# Designing a minibinder against HPr

The target is the phosphocarrier protein HPr from Oscillospiraceae.

Target sequence: MVSQKVTISNPTGLHARPASQFCKFLKKFKSKVFLITDTGKADCASIINLLSMAIKQGTTVELQVSGEDEKTALPEIVEFLKSLKE

Starting minibinder: DLDDIIEVLREIKEEGKNQSGVPESTVRIIARSIMDEFKEIVKKAGGNEENIDKIFDEAFEELVEIVKELLNGTGDIEKAKDFLTALLDAAIQ

Computed backbone of the complex, before any changes:
Amino acid sequence: MVSQKVTISNPTGLHARPASQFCKFLKKFKSKVFLITDTGKADCASIINLLSMAIKQGTTVELQVSGEDEKTALPEIVEFLKSLKE
Amino acid sequence: DLDDIIEVLREIKEEGKNQSGVPESTVRIIARSIMDEFKEIVKKAGGNEENIDKIFDEAFEELVEIVKELLNGTGDIEKAKDFLTALLDAAIQ
């Protein structure tokens, strides 16, 4: 398992559309991906789970990646989160 | 874009088939997320801000029920699309 903290900086956070894009992006990886906040932990394979976290702009999450491709997946996932627009 | 919101609703319905007992608080969080994004779409399409906020505050509870039905497996995507289309039309006028 590898992990890194990432601050969600896009104006709308991980709401409806960005959350859907993130879930779809993650399907290319073989690793399980979790986001952890002060209020909970989301399995990012579940759009319902992810949306229930209500992750807003400015939230620092702990990104946990665990699996066969975890070391190559982590930096790609970090880059995806940092590249979110509105 | 309305199509992007409908796609999110479709994804929620598909996942909801395999779940039961989604808490009311979770339903409302999801509905708020969808409504907030939809409001921004309408504002960019030329809706009047004062009119948008009033209409959407009145419509929020209906959206909560639609999301609840989708998550329970009883919902209809076409009903949700019709609702959001009508809401968009009302907000732009």

All structures and outcomes here are computed predictions, with no measured affinities behind them.

## The first helix at positions 8 and 15

Trial 1 makes V8A+E15V, and the result is expected to be a much weaker binder than the starting design. In that design, the binder's Val8 rests against HPr's Ala16. Its Glu15 hydrogen-bonds to HPr's Ser46 and to the backbone of Ile47 and Ile48. Alanine offers less surface for packing, and a valine side chain cannot form hydrogen bonds. Either loss could matter, but the variant has no reliable docked structure to inspect.

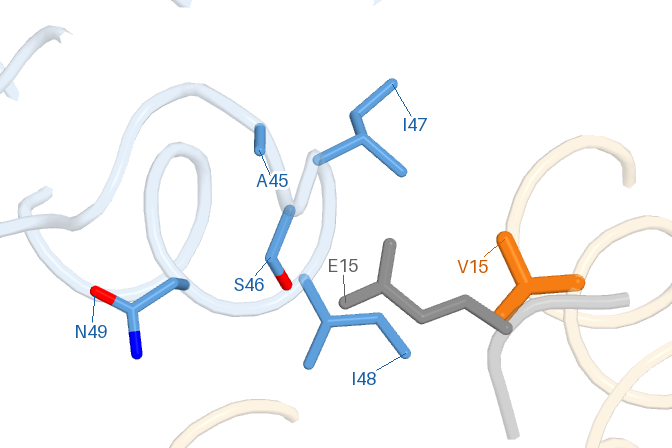
E15V beside HPr residues Ala45 to Asn49, with the old side chain in gray, the new one in orange and the target's residues in blue. Dashes in these pictures mark polar contacts in a single prediction; the text counts only contacts that most of the models share.

Trial 2 tests V8G alone, which is also expected to give a much weaker binder. No dependable binding position emerges. Glycine removes the side chain that met HPr's Ala16, and its flexible backbone is a poor fit for a helix. The cost could come from lost packing, a less stable first helix, or both.

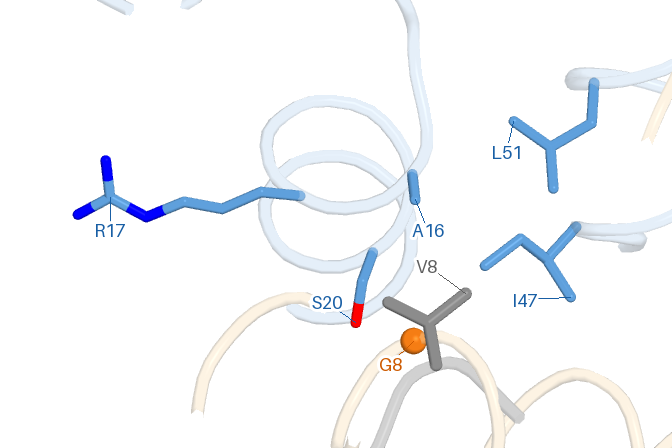
V8G with HPr's Ala16, Arg17, Ser20, Ile47 and Leu51.

Trial 3 brings in V8Y+E15W, and a far weaker binder is expected. The complex is again too uncertain to read. Tyrosine may be too bulky for Val8's place against HPr's Ala16, while tryptophan cannot accept the hydrogen bonds that Glu15 received.

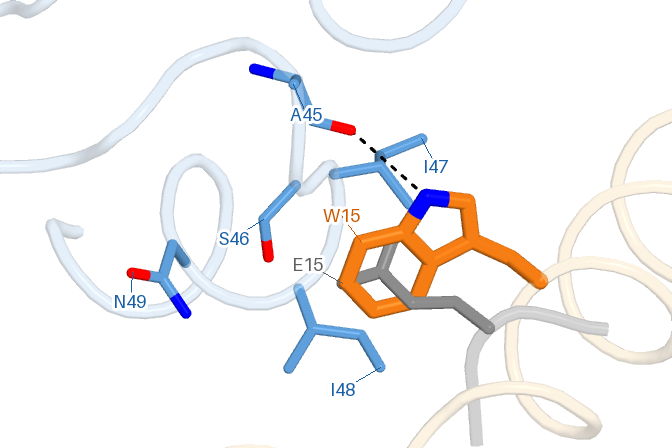
E15W beside HPr residues Ala45 to Asn49.

## Contacts from both helices

In trial 4, S33R+I34M on the second helix gives what is expected to be a weaker binder. The binder's Ser33 originally hydrogen-bonds to the backbone of HPr's Ala16, which Ile34 only grazes. A long, charged arginine may fit poorly so close to the target's backbone, though without a trustworthy model neither mutation can be singled out.

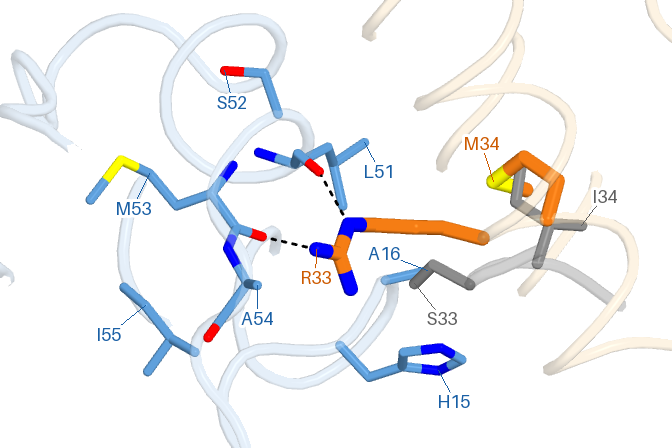
S33R+I34M with HPr's His15, Ala16 and Leu51 to Ile55.

Trial 5 pairs E15Q+I30M, and this variant too is expected to be a weaker binder. Its placement on HPr is unresolved. Glutamine keeps the length of Glu15 but drops the charge, which may weaken the hydrogen bonds around HPr's Ser46. Methionine replaces the branched Ile30, which lay against HPr's Leu51, with a more flexible chain.

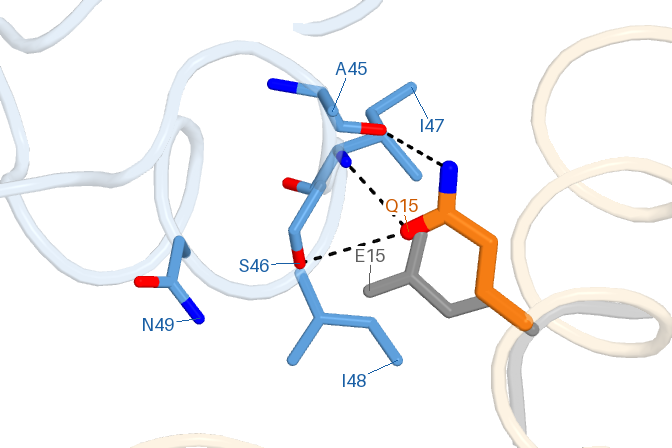
E15Q beside HPr residues Ala45 to Asn49.

With E11D+I30T, trial 6 is expected to yield a weaker binder. The binder's Glu11 hydrogen-bonds to HPr's Ser20, forms a salt bridge with Lys24 and leans on Ile47. Aspartate may be too short to do the same, and threonine at position 30 offers HPr's Leu51 a smaller, more polar partner. No firm model is available to test either idea, and the starting design remains the incumbent.

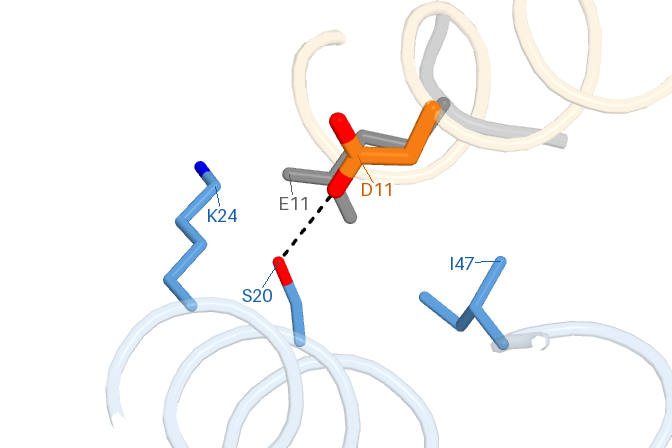
E11D with HPr's Ser20, Lys24 and Ile47.

Trial 7 introduces E11M+Q19F, which is expected to be a stronger binder and becomes the incumbent. Met11 gives up the glutamate's hydrogen bond and salt bridge, and instead packs against HPr's Ser20, Cys23 and Ile47. In the binder's loop, Gln19 only brushed HPr's Ser46 and Ile48, whereas Phe19 settles onto Ile48. Covering these isoleucines with nonpolar side chains plausibly outweighs the lost polar contacts, although the credit cannot be divided between the mutations.

Other contacts shift as well. The binder's Glu7 now lies against HPr's Lys24, its Ile12 loses touch with HPr's Leu51, and its Glu37 ends up near the like-charged Glu86 of HPr.

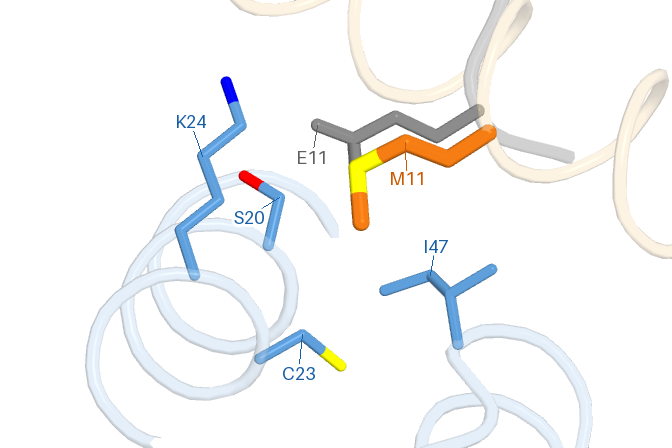
E11M with HPr's Ser20, Cys23, Lys24 and Ile47.

Trial 8 adds S33Q, and the expected binding is about the same as the incumbent's. Gln33 trades serine's hydrogen bond to the backbone of HPr's Ala16 for one to the backbone of Leu51, and packs against His15 and Leu51. The binder's Ile12 also regains its contact with HPr's Leu51. These additions bring no clear predicted benefit, so Ser33 stays.

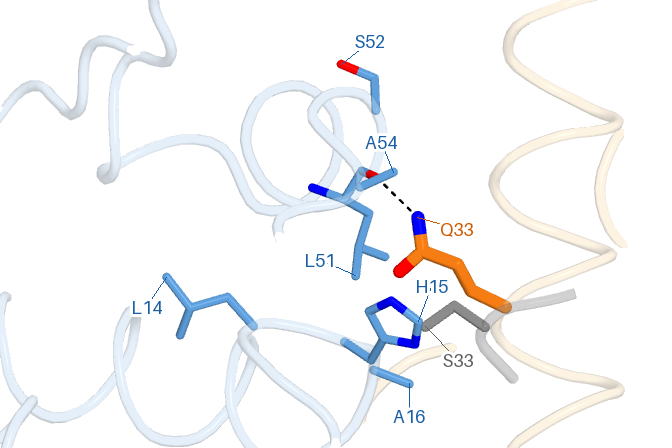
S33Q with HPr's Leu14, His15, Ala16, Leu51, Ser52 and Ala54.

Trial 9, V8W+M11T, is expected to be a much weaker binder. It has no convincing docked arrangement. Tryptophan may crowd HPr's Ala16, and threonine probably lacks methionine's reach toward Ser20, Cys23 and Ile47. Both smaller and larger replacements for the binder's Val8 have now appeared in poor variants, which suggests a site particular about size, though only glycine was tested alone.

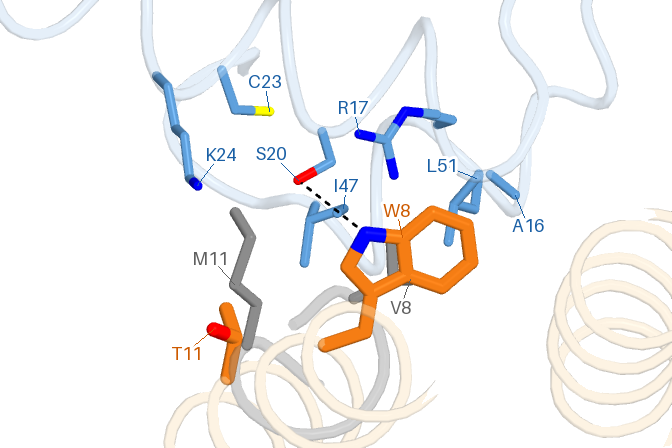
V8W+M11T with HPr's Ala16, Arg17, Ser20, Cys23, Lys24, Ile47 and Leu51.

## Around HPr's Arg17, Lys24 and Ser46

Trial 10 makes E7L+E37D, with little change in expected binding. Leu7 still lies against HPr's Lys24 but cannot keep Glu7's salt bridge. Asp37 avoids the close approach to HPr's Glu86, packs on His15, Ala16 and Arg17, and forms a salt bridge and a backbone hydrogen bond with Arg17. The binder's Ile5 and Ile41 also meet that arginine, but its Lys44 brings a positive charge close to it. The gains and losses may cancel, and neither mutation is kept.

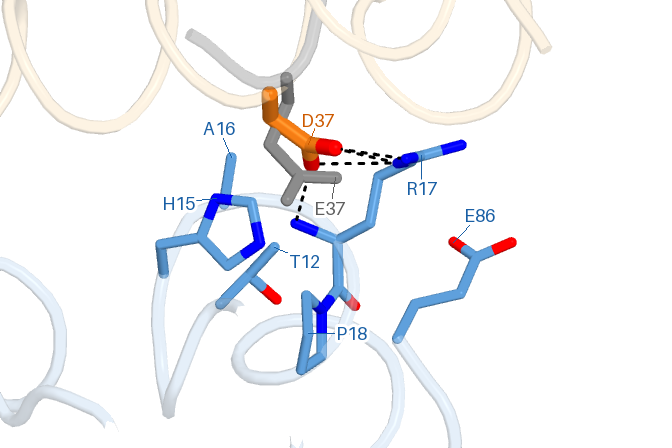
E37D with HPr's Thr12, His15 to Pro18 and Glu86.

For E15M+S33F in trial 11, the expectation is a much weaker binder. Both mutations replace hydrogen-bonding side chains with nonpolar ones. Glu15 had engaged HPr's Ser46 and the backbone of Ile47 and Ile48, and Ser33 the backbone of Ala16. The variant cannot be placed with confidence, but covering those polar groups without giving them partners would probably be costly.

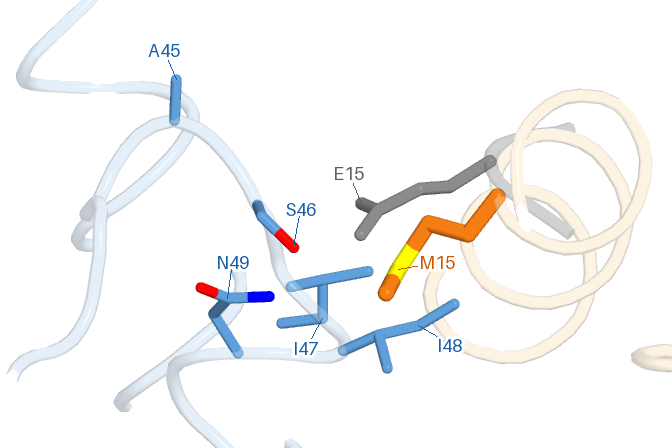
E15M beside HPr residues Ala45 to Asn49, with the variant laid onto the earlier design's pose.

Trial 12 combines E15V+E37A, and a far weaker binder is expected here too. Alanine removes the binder's charge near HPr's Glu86, but also trims the side chain that lay against Ala16. Valine again takes away the hydrogen bonds at position 15. That loss is the likelier cause given the earlier pattern, though the bound structure is too uncertain to confirm it.

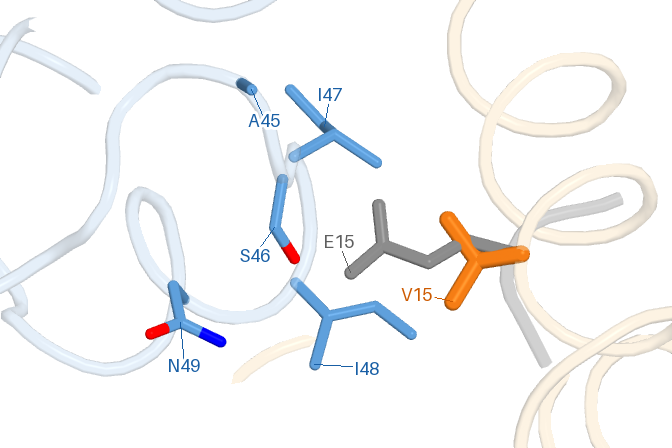
E15V beside HPr residues Ala45 to Asn49.

Trial 13 tries E7D, which is expected to bind about as well as the incumbent. Asp7 retains the salt bridge to HPr's Lys24 but loses the packing that the longer glutamate provided. Together with the leucine in trial 10, this suggests a tolerant position. Glu7 stays.

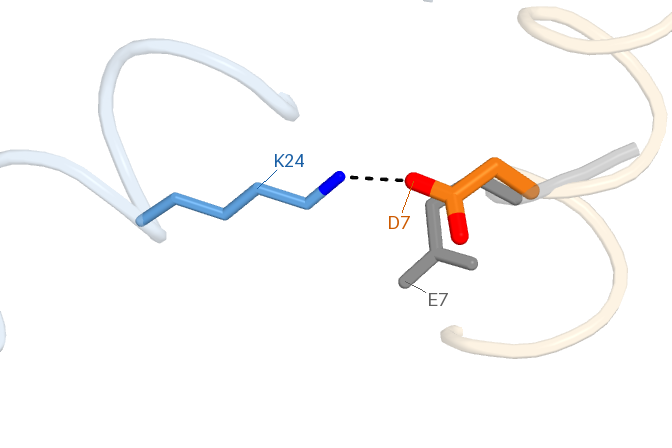
E7D with HPr's Lys24.

In trial 14, D4S+F19I leaves the expected binding essentially unchanged. Ser4 still touches HPr's Arg17 but lacks Asp4's salt bridge, and Ile19 only skims the Ile48 that Phe19 packed against. Neither the salt bridge nor the aromatic ring appears essential in this setting, and the incumbent stands.

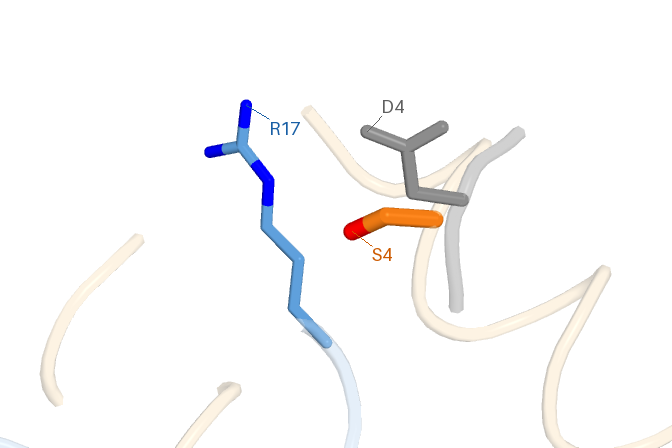
D4S with HPr's Arg17.

Trial 15 makes the single mutation E15D, and the variant is expected to be a stronger binder. Asp15 keeps the hydrogen bonds to HPr's Ser46 and to the backbone of Ile47 and Ile48, and extends its packing to Ile47. Nearby, the binder's Met11 gains contact with HPr's Lys24, and its Ile12 returns to HPr's Leu51.

Ile47 and Ile48 begin a helix in HPr, where exposed backbone NH groups make good partners for a negative charge. Aspartate supplies that charge on a shorter, less flexible side chain, which may let the binder's first helix sit more snugly. E15D joins the incumbent.

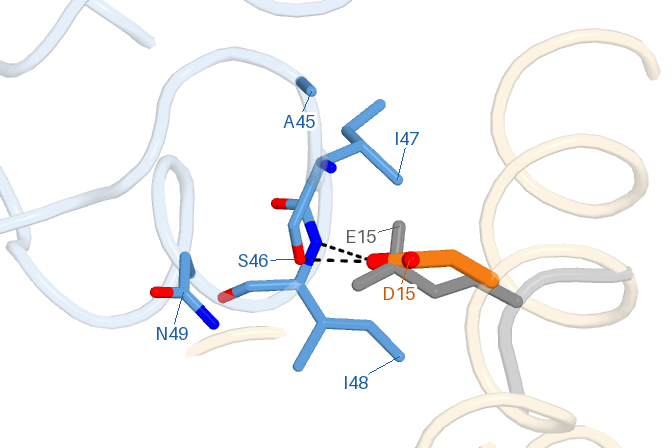
E15D beside HPr residues Ala45 to Asn49.

## The second helix and the acidic contacts

Trial 16 tests I34V, and the variant is expected to be neither a stronger nor a weaker binder. Isoleucine and valine both make only glancing contact with HPr's Ala16, so removing a methyl group probably changes little at the interface. Ile34 is retained.

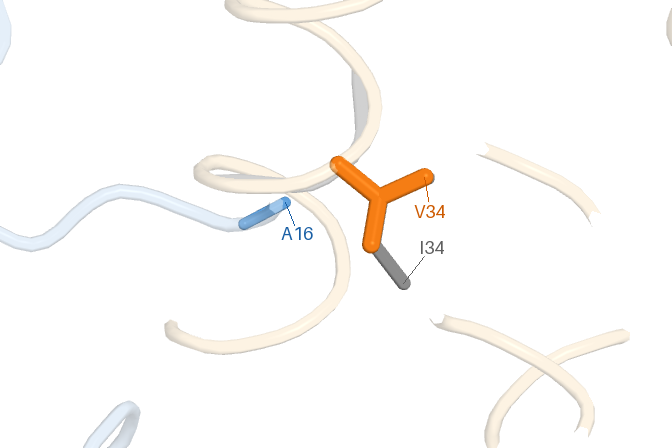
I34V with HPr's Ala16.

Trial 17 puts S33Q+E37L together, giving what is expected to be a stronger binder and the new incumbent. Gln33 packs against HPr's His15 and Leu51, and this time hydrogen-bonds to the backbone of both Ala16 and Leu51. Leu37 keeps glutamate's packing on HPr's Ala16 and Arg17 without placing a negative charge near Glu86. Meanwhile, the binder's Glu40 forms a salt bridge with HPr's Arg17.

S33Q alone made little difference in trial 8, so it is tempting to credit the leucine. However, that trial came before Asp15, and E37L was never tested alone, so the gain belongs to the pair.

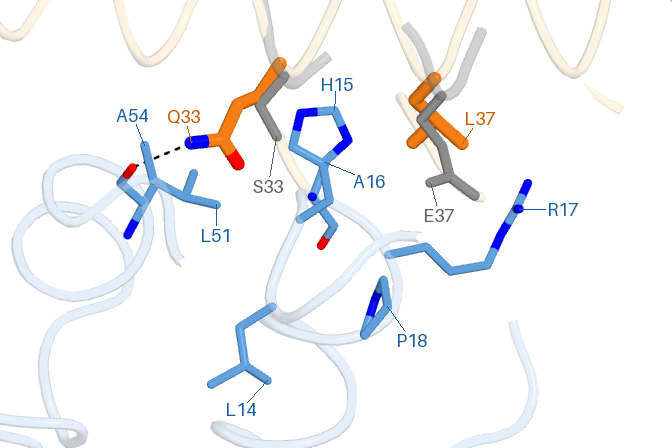
S33Q+E37L with HPr's Leu14 to Pro18, Leu51 and Ala54.

Trial 18 introduces D15F+E40F, which is expected to be a much weaker binder. Phenylalanine can maintain neither Asp15's hydrogen bonds to HPr's Ser46, Ile47 and Ile48 nor Glu40's salt bridge to HPr's Arg17. No credible complex emerges, so the two losses cannot be weighed separately. Neither mutation is kept.

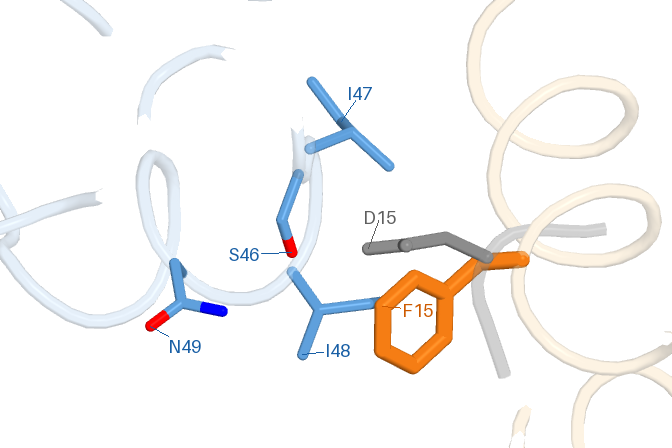
D15F beside HPr residues Ser46 to Asn49.

## The interface as a whole

The best design is the one from trial 17, carrying E11M+E15D+Q19F+S33Q+E37L. It is expected to be a much stronger binder than the starting design, and its interface is predicted with confidence.

Final sequence: DLDDIIEVLRMIKEDGKNFSGVPESTVRIIARQIMDLFKEIVKKAGGNEENIDKIFDEAFEELVEIVKELLNGTGDIEKAKDFLTALLDAAIQ

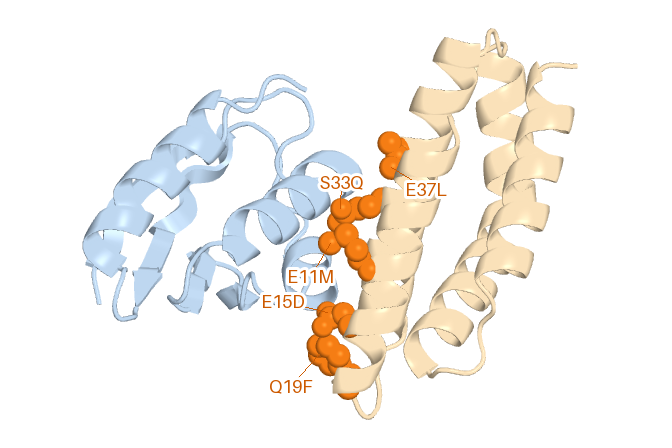
The final complex, with HPr in pale blue, the binder in pale orange and the side chains that differ from the start as orange spheres.

The predictions favor an acidic side chain at binder position 15, facing HPr's Ser46 and the backbone of Ile47 and Ile48, with aspartate ahead of glutamate. Every variant with an uncharged residue there fared worse, although each also carried a second mutation.

Around that anchor, they favor nonpolar packing. The binder's Val8 meets HPr's Ala16, and its Met11 lies across Ser20, Lys24 and Ile47. The binder's Ile12 and Ile30 cover HPr's Leu51, while Phe19, Ile30 and Leu71 gather on HPr's Ile48. On the second helix, the favored pairing is Gln33, which reaches the target's backbone, with Leu37 against HPr's Ala16 and Arg17. The binder's Asp36 hydrogen-bonds to HPr's His15, and its Asp4 and Glu40 balance the charge of HPr's Arg17.

Binder positions 4, 7, 19 and 34 tolerated the changes tried in later trials. The predictions argue most clearly against glycine at position 8 and against losing the acid at 15. On the evidence of paired mutations, they also discourage alanine or aromatic residues at 8, short polar residues at 11, replacing Ile30, and arginine or phenylalanine at 33.